Designing a nanobody against a Thalassospira TIGR04255 family protein

An aspartate sits in a short helical stretch of our target, a TIGR04255 family protein from Thalassospira, with its negative charge among prolines, isoleucines and a valine. This is where we place a nanobody. Every structure and binding effect here comes from computation, and none has been measured.

The target sequence, possibly one domain of the protein: MPLPSKLKEDCIVEALLELRFQSNELPEVIMAKIVDGLGVENFSRQQLPIADVPWTIRQQDPNLKHQPTVVFISENNKVQFKVGPSVLSVHNVGEYAGWENISKVFADAAKLVCTKIQSKIERCGLRYVNIVNPQQHYIENFSDLNVSVVINGNTQNPPLNVNYMLRSDGTAVVVRACSPEFVTPRLPEGSTAFIDIDVSTTDNGHTENSETVVKWLETAHDFEKKEFFKLLPAAAIEKLAVYD

The starting nanobody: QVQLVESGGGVVQPGRSLRLSCAASGSFTVILLMGWYRQAPGKQRELVASIHIFKDKTNYADSVKGRFTISRDNSKNTMYLQMNSLKPEDTAVYYCYAKLFRSVGGGGVELLDYWGQGTQVTVSS

Predicted starting complex, target first:
């Protein structure tokens, strides 16, 4: 059965590409090249507090190395670029623009990193964050999702926090489906579940150049869609689905 | 699970000195700033001194400039406040403060403020 092309009421609250890379260029040069290539003249710029920690310290700490130091926010607040000397991420926040639109921005970001910086992409991540509720998505509680936890023959009741991983051919898919009680910061009032699907590269085969990254992004999106729709109950899909 | 533990408070006569210490411990990635605040009875908590770990910058309240010196041990996440020429108006509870980053789920970091329990400093004849 083909997957829907979209939902009449989107669950998506954020979709993003994160590119982690290594470069021997100076951090100031990396930052200048990325910012110039993004074309953010009409974006607001916000420096992040982590920028106060010197790059020499950040680059030595796995928890700090790929943290962005600046955020560029579009006028309508739907697009954000987060930039650091070893990271570029592109975010569609709020109203989802659709794969046809955001994939072009993601592809441009990959091309920018691969062609304007003397860099090697070490990891790509495509991540979709979804929030559901009864009124928009017909999900009355977490138990309406196609997720069951069975321990010693007994189905466990919510609240639940379920996290699992699938691995295939240099790609990992991490799915988190959880009750609102487990989410920080607090979800909007009335939310009944949080679904976070993170697809990432696990080897170099998909990150050799911008063309392989772009090809991988299409595969990653297909993985994300497949895993997301496995979690929605058939009744919700019937009411919400849009097909080509 | 970040803790800030103060020590060195007490009762002293005007014109004498005290040295406060604050040790930071627990699960954090990096400390950005440490400082001392104080609160006298019936007054709001006020900044006394702060030190930015990476910008080589200290800041002092006007009322303590030239008398108090903030410093830290780079290797031990410990901060000190040397308080000289103490006056009765320095009487307060002194709180250690830290602004630091912690790792959060999803590969990010979060900037958080932490406070110690406070140590009493009393300057009286």
């Amino acid at each position: 059965m083909p997957l829907p092309s979209k939902l009449k009421e989107d669950c998506i609250v954020e979709a993003l590409l994160e590119l982690r890379f290594q470069s021997n260029e100076l951090p100031e040069v990396i930052m200048a090249k990325i910012v110039d290539g993004l074309g953010v003249e009409n974006f607001s710029r916000q420096q992040l507090p982590i920028a106060d920690v010197p790059w020499t310290i950040r680059q030595q700490d796995p928890n700090l190395k790929h943290q962005p130091t600046v955020v560029f926010i579009s006028e309508n607040n739907k697009v954000q670029f987060k930039v650091g000397p070893s990271v570029l991420s592109v975010h569609n926040v709020g109203e989802y623009a659709g794969w046809e639109n955001i994939s072009k921005v993601f592809a441009d970001a990959a091309k920018l990193v691969c062609t304007k910086i003397q860099s090697k992409i070490e990891r790509c991540g495509l991540r979709y964050v979804n929030i559901v509720n009864p009124q928009q998505h017909y999900i009355e509680n977490f138990s309406d999702l196609n997720v069951s936890v069975v321990i010693n023959g007994n189905t466990q009741n919510p609240p639940l926090n379920v996290n699992y991983m699938l691995r295939s051919d240099g790609t990992a898919v991490v799915v988190r489906a959880c009750s609102p009680e487990f989410v920080t910061p607090r979800l909007p009032e009335g939310s009944t579940a949080f679904i976070d699907i993170d697809v990432s590269t696990t080897d170099n085969g998909h990150t050799e150049n911008s063309e392989t990254v772009v090809k991988w992004l299409e595969t990653a999106h297909d993985f994300e869609k497949k895993e997301f729709f496995k979690l929605l109950p058939a009744a919700a899909i019937e009411k919400l689905a849009v097909y080509d | 699970q970040v803790q800030l533990v103060e020590s060195g408070g007490g009762v002293v006569q005007p014109g004498r000195s005290l040295r406060l210490s604050c040790a930071a411990s627990g699960s954090f990635t990096v400390i950005l700033l440490m400082g001392w605040y104080r609160q006298a009875p019936g007054k709001q908590r006020e900044l006394v001194a702060s030190i930015h770990i990476f910008k080589d910058k200290t800041n002092y309240a006007d009322s303590v400039k030239g008398r108090f010196t903030i410093s830290r041990d780079n290797s031990k996440n410990t901060m000190y406040l040397q308080m000289n020429s103490l006056k009765p108006e320095d009487t307060a509870v002194y709180y250690c403060y830290a602004k630091l980053f912690r790792s959060v789920g999803g590969g990010g970091v979060e900037l958080l403020d932490y406070w110690g329990q406070g140590t009493q400093v009393t300057v009286s004849s």

Numbering runs sequentially along each chain, without an antibody scheme. That aspartate is the target's D52, and the binder meets it with L32, H52 and K55. The target's P49, I50, V53, P54 and I57 offer nonpolar surface, its N63, L64 and Q67 lie in loops, and its E18, R20 and R127 sit on strands. Each variant is built from, and compared with, the best design so far, which we call the template.

1. We begin in CDR1 with T29→N. The threonine rests against the target's N63 and L64. This variant comes out ahead in the prediction and becomes the template. The asparagine keeps L64 and hydrogen-bonds to the target's D61, probably because its amide can donate to the carboxylate. CDR3 also gains contacts, with the target's V53 and N63, so the benefit may be shared.

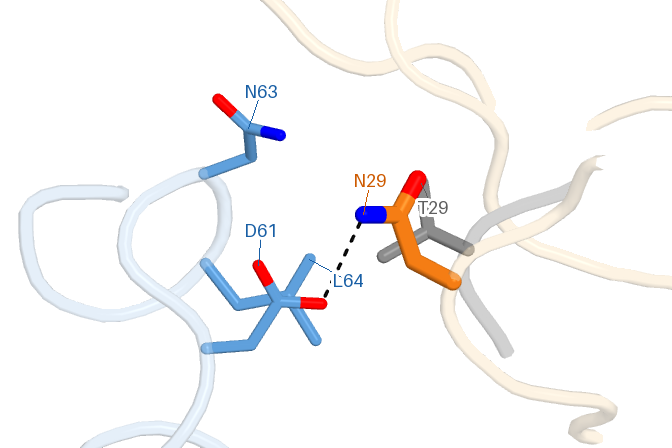
T29→N near the target's D61, N63 and L64, with the old side chain gray, the new one orange and target residues blue. Only one of the repeated predictions is pictured each time, with dashes for its possible hydrogen bonds; some don't hold up in repeat predictions, and the text doesn't count them.

2. In CDR3 we try G108→R + V109→A. The glycine grazes the target's Q67, while the valine packs against its N63, L64 and Q67. The prediction puts the pair ahead, and both replacements join the template. R108 forms a salt bridge with the target's E18, though close to the positive R20 and R127. Backbone hydrogen bonds link A109 to the target's Q67 and G106 to its R20, and the binder's F101 trades V53 for L64. The smaller alanine may let the loop settle closer, but we cannot divide the credit.

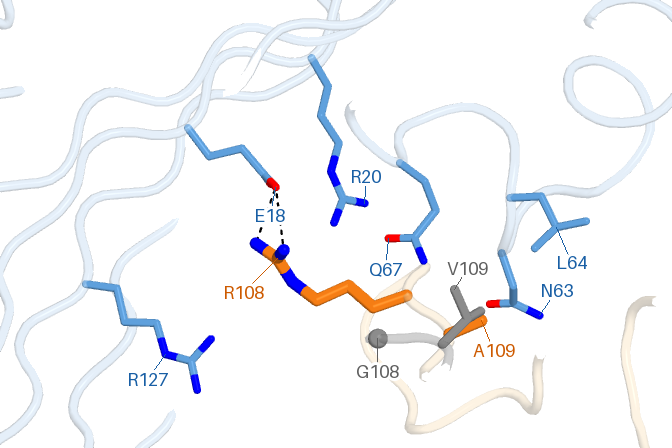
G108→R + V109→A with the target's E18, R20, N63, L64, Q67 and R127.

3. Now take L111→F, where the CDR3 leucine lies against the target's P49. The variant comes out far behind in the prediction, and we keep the leucine. No reliable binding pose emerges, so there are no new contacts to read. Perhaps a rigid ring does not fit where the branched chain does.

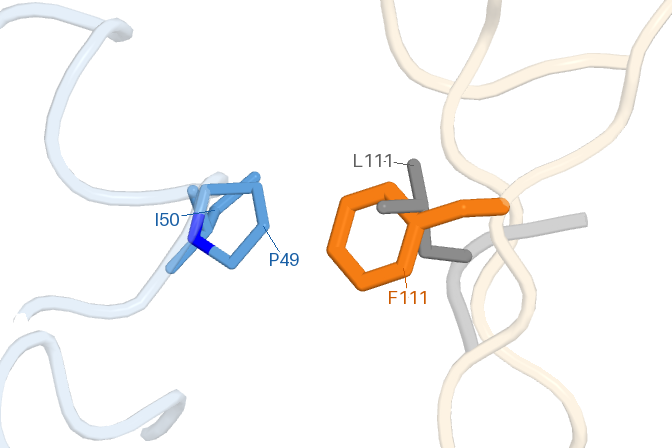
L111→F beside the target's P49 and I50.

4. V30→A shortens a CDR1 side chain that touches the target's V53 and L64. Here the prediction falls behind the template. Alanine still reaches V53 but loses L64, and a new contact between the binder's F101 and V53 does not make up for it. Valine's branches seem useful for spanning these nonpolar residues.

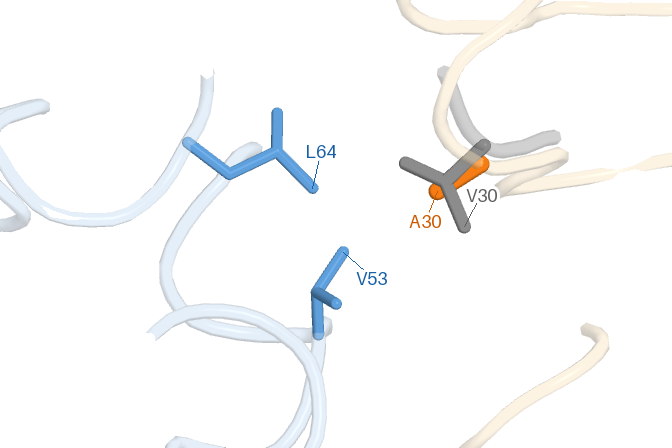
V30→A with the target's V53 and L64.

5. Consider K55→M + R108→I. The CDR2 lysine packs on the target's D52 and forms a salt bridge with it, while the arginine pairs with E18. Together they come out behind in the prediction, and neither is kept. Methionine preserves the packing without the charge, isoleucine only brushes the target, and the binder's G106 loses its bond to R20. Either lost salt bridge could matter, as could the lost backbone bond.

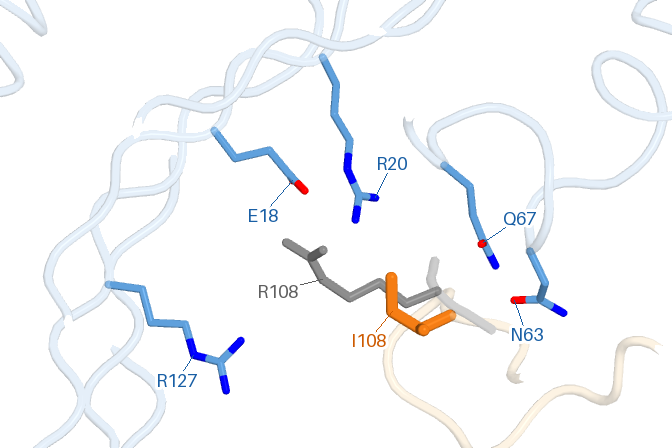
R108→I with the target's E18, R20, N63, Q67 and R127.

6. With G106→Y, we put a ring on the CDR3 glycine whose backbone bonds to the target's R20. The predicted result is far behind. Tyrosine finds plenty to touch, packing on the target's L16, E18, R127 and D198 and hydrogen-bonding to R123 and D198. But the whole binder shifts: N29 loses the target's D61, V30 loses L64, and F54 loses D52. The new contacts apparently cost more than they return, so glycine stays.

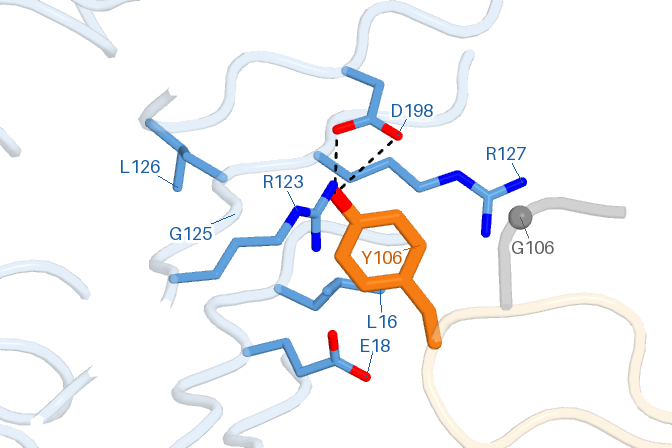
G106→Y near the target's L16, E18, R123, R127 and D198, with the old binder laid onto the new pose.

7. G106→R + R108→E changes the residues that bond to the target's R20 and E18, respectively. The variant comes out about level in the prediction, leaving the template unchanged. R106 retains the backbone bond and adds a salt bridge to the target's D198, while E108 sits near the like-charged E18. A gain may offset a loss, or neither may matter much. Position 106 can evidently take a long, flexible side chain.

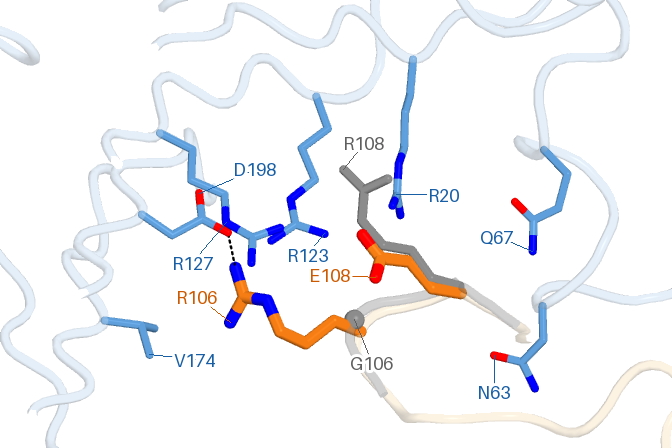
G106→R + R108→E among target residues including R20, R123, R127 and D198.

8. Next is F54→I + S103→G. The binder's F54, in CDR2, covers the target's D52, V53, P54 and I57, and its S103, in CDR3, touches N63. This pair lands behind in the prediction and is set aside. Isoleucine holds only V53 and P54, and glycine hardly reaches N63. Reduced packing is a plausible cause, though either replacement could be responsible.

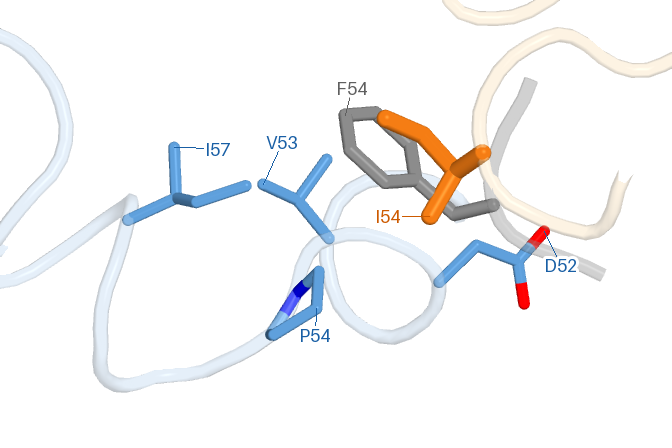
F54→I against the target's D52, V53, P54 and I57.

9. In G107→Q + L111→F, the glycine makes only glancing contact with the target's R20, P62 and N63, and the leucine rests on P49. The prediction leaves this variant far behind the template. Glutamine packs on the target's E18 and phenylalanine on P49 and I50, but the pose moves, and the binder again loses the N29 bond to D61 and the V30 contact with L64. Since L111→F does so poorly alone, we learn little about glutamine.

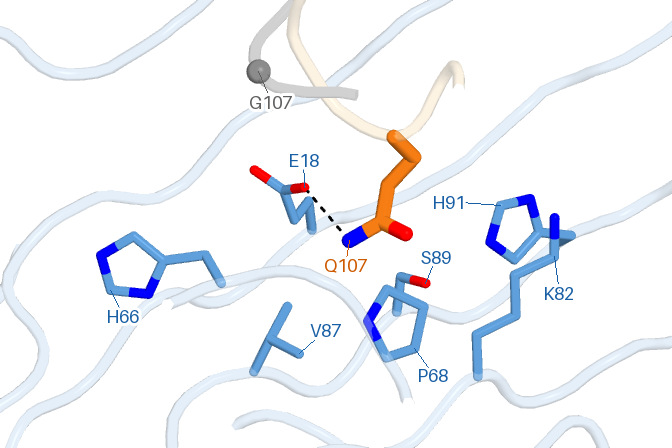
G107→Q near target residues including E18, H66 and P68, with the old binder laid onto the new pose.

10. R108→Y replaces the arginine that pairs with the target's E18 beside R20 and R127. Predicted binding is essentially unchanged, and arginine stays. Tyrosine merely skims the target's N63 and Q67, so the salt bridge appears dispensable, perhaps because nearby positive charges cancel its benefit. That makes K55→M the likelier cause of variant 5's decline, without proving it.

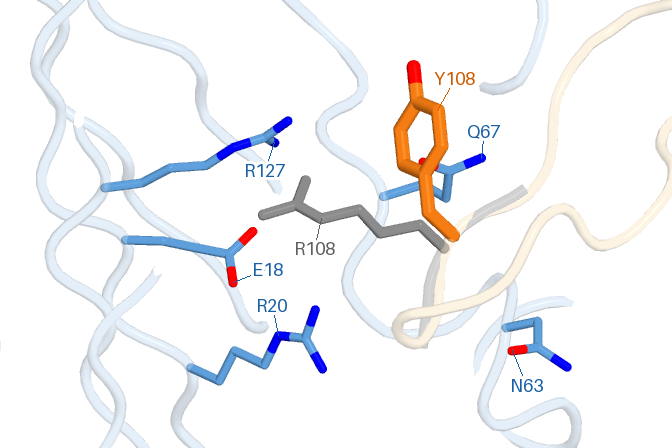
R108→Y with the target's E18, R20, N63, Q67 and R127.

11. We turn to S103→L + R108→E, changing the serine against the target's N63 and the arginine paired with E18. Far behind is where the prediction puts this one, and the template stands. It yields no trustworthy pose, so contacts cannot explain the result. Because E108 is tolerated in variant 7, suspicion falls on leucine, which may be too bulky or nonpolar beside N63.

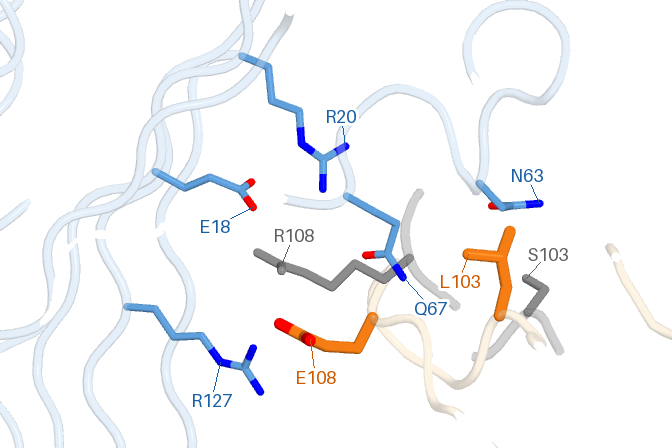
S103→L + R108→E near the target's E18, R20, N63, Q67 and R127, with the variant laid onto the earlier design's pose.

12. F54→R puts a charged chain in place of the ring covering the target's D52, V53, P54 and I57. It comes out behind in the prediction, so phenylalanine remains. Arginine touches D52 and V53 without forming a salt bridge, and gives up P54 and I57. The binder's R108 also loses E18. As with isoleucine, coverage shrinks, suggesting that this patch suits a broad nonpolar face.

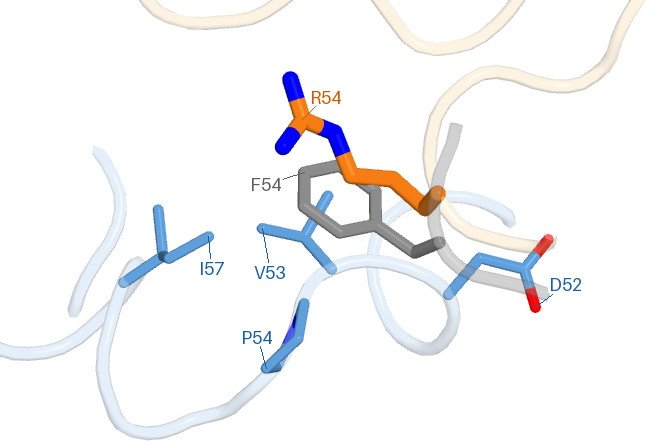
F54→R against the target's D52, V53, P54 and I57.

13. A109→I enlarges the residue whose backbone bonds to the target's Q67. The template stays ahead in the prediction. Isoleucine packs on the target's N63, L64 and Q67, much as the original valine does, but the backbone bond goes. So do the binder's contacts from F101 to L64, G106 to R20 and R108 to E18. A branched side chain here may prop the loop away, which fits a role for alanine in variant 2.

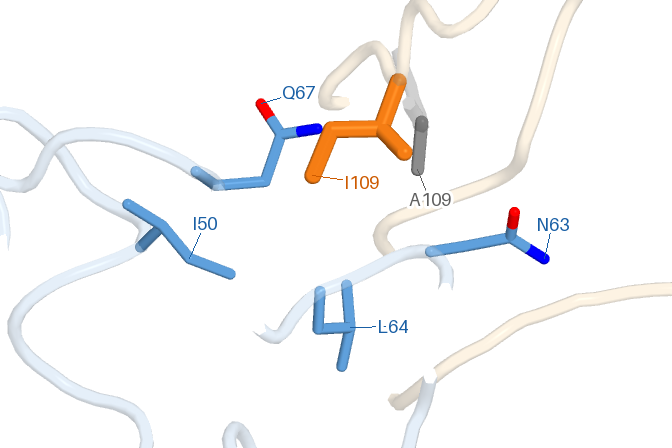
A109→I with the target's I50, N63, L64 and Q67.

14. G106→P + L111→F alters the glycine bonded to the target's R20 and the leucine on P49. The combination finishes far behind in the prediction and is dropped. Proline's backbone bonds to the target's R127, and phenylalanine packs on P49 and I50. The pose shifts, however, pulling the binder's N29 off D61 and both N29 and V30 off L64. With L111→F present, we cannot judge proline separately.

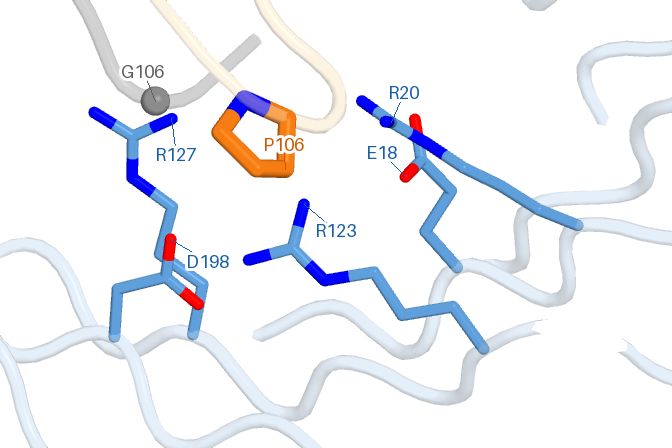
G106→P near the target's E18, R20, R123, R127 and D198, with the old binder laid onto the new pose.

15. R108→E, on its own, reverses the charge paired with the target's E18. The prediction comes out about even, and the template is retained. Glutamate loses the salt bridge and sits near E18, yet it also removes the like-charge encounter with R20 and R127. This mixed patch seems indifferent to the sign. By comparison, G106→R adds little in variant 7, and S103→L is the likely problem in variant 11.

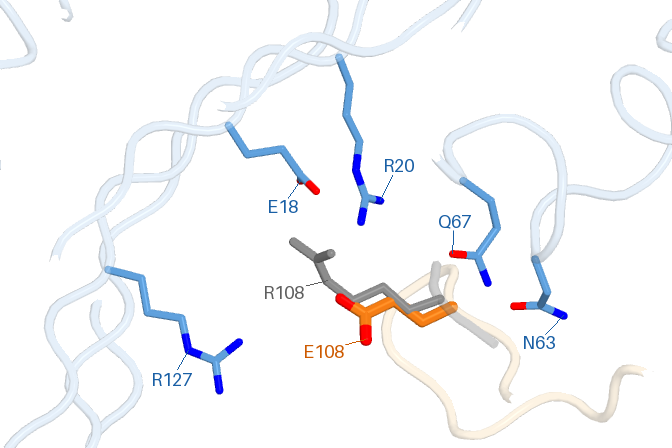
R108→E with the target's E18, R20, N63, Q67 and R127.

The best design overall is variant 2, carrying T29→N + G108→R + V109→A. It comes out ahead of the start in the prediction, with a confidently modelled interface.

Its sequence: QVQLVESGGGVVQPGRSLRLSCAASGSFNVILLMGWYRQAPGKQRELVASIHIFKDKTNYADSVKGRFTISRDNSKNTMYLQMNSLKPEDTAVYYCYAKLFRSVGGGRAELLDYWGQGTQVTVSS

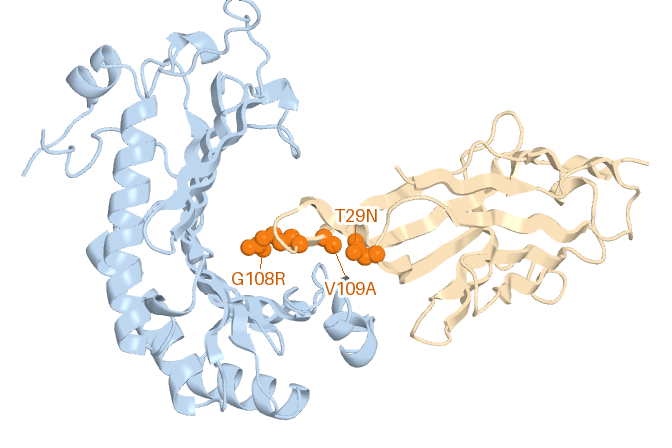
The whole final complex, with the target pale blue, the binder pale orange and side chains that differ from the start shown as orange spheres.

So what does this target want? The predictions favor nonpolar coverage of its helical stretch and neighboring loop: a broad ring at binder position 54 over V53, P54 and I57, valine at 30 between V53 and L64, and leucine at 111 on P49. The binder's L32, H52 and F101 also contact this region, but are never varied.

Around that packing, the predictions favor asparagine at binder position 29 for the target's D61 and, less certainly, lysine at 55 for D52. In CDR3 they favor small residues, serine at 103 and alanine at 109, with backbone bonds reaching the target's Q67 and R20. Position 108 accepts arginine, tyrosine or glutamate about equally. They argue against phenylalanine at 111, tyrosine at 106, isoleucine at 109 and probably leucine at 103, and against extra CDR3 contacts that come at the price of CDR1's hold on the target's D61 and L64.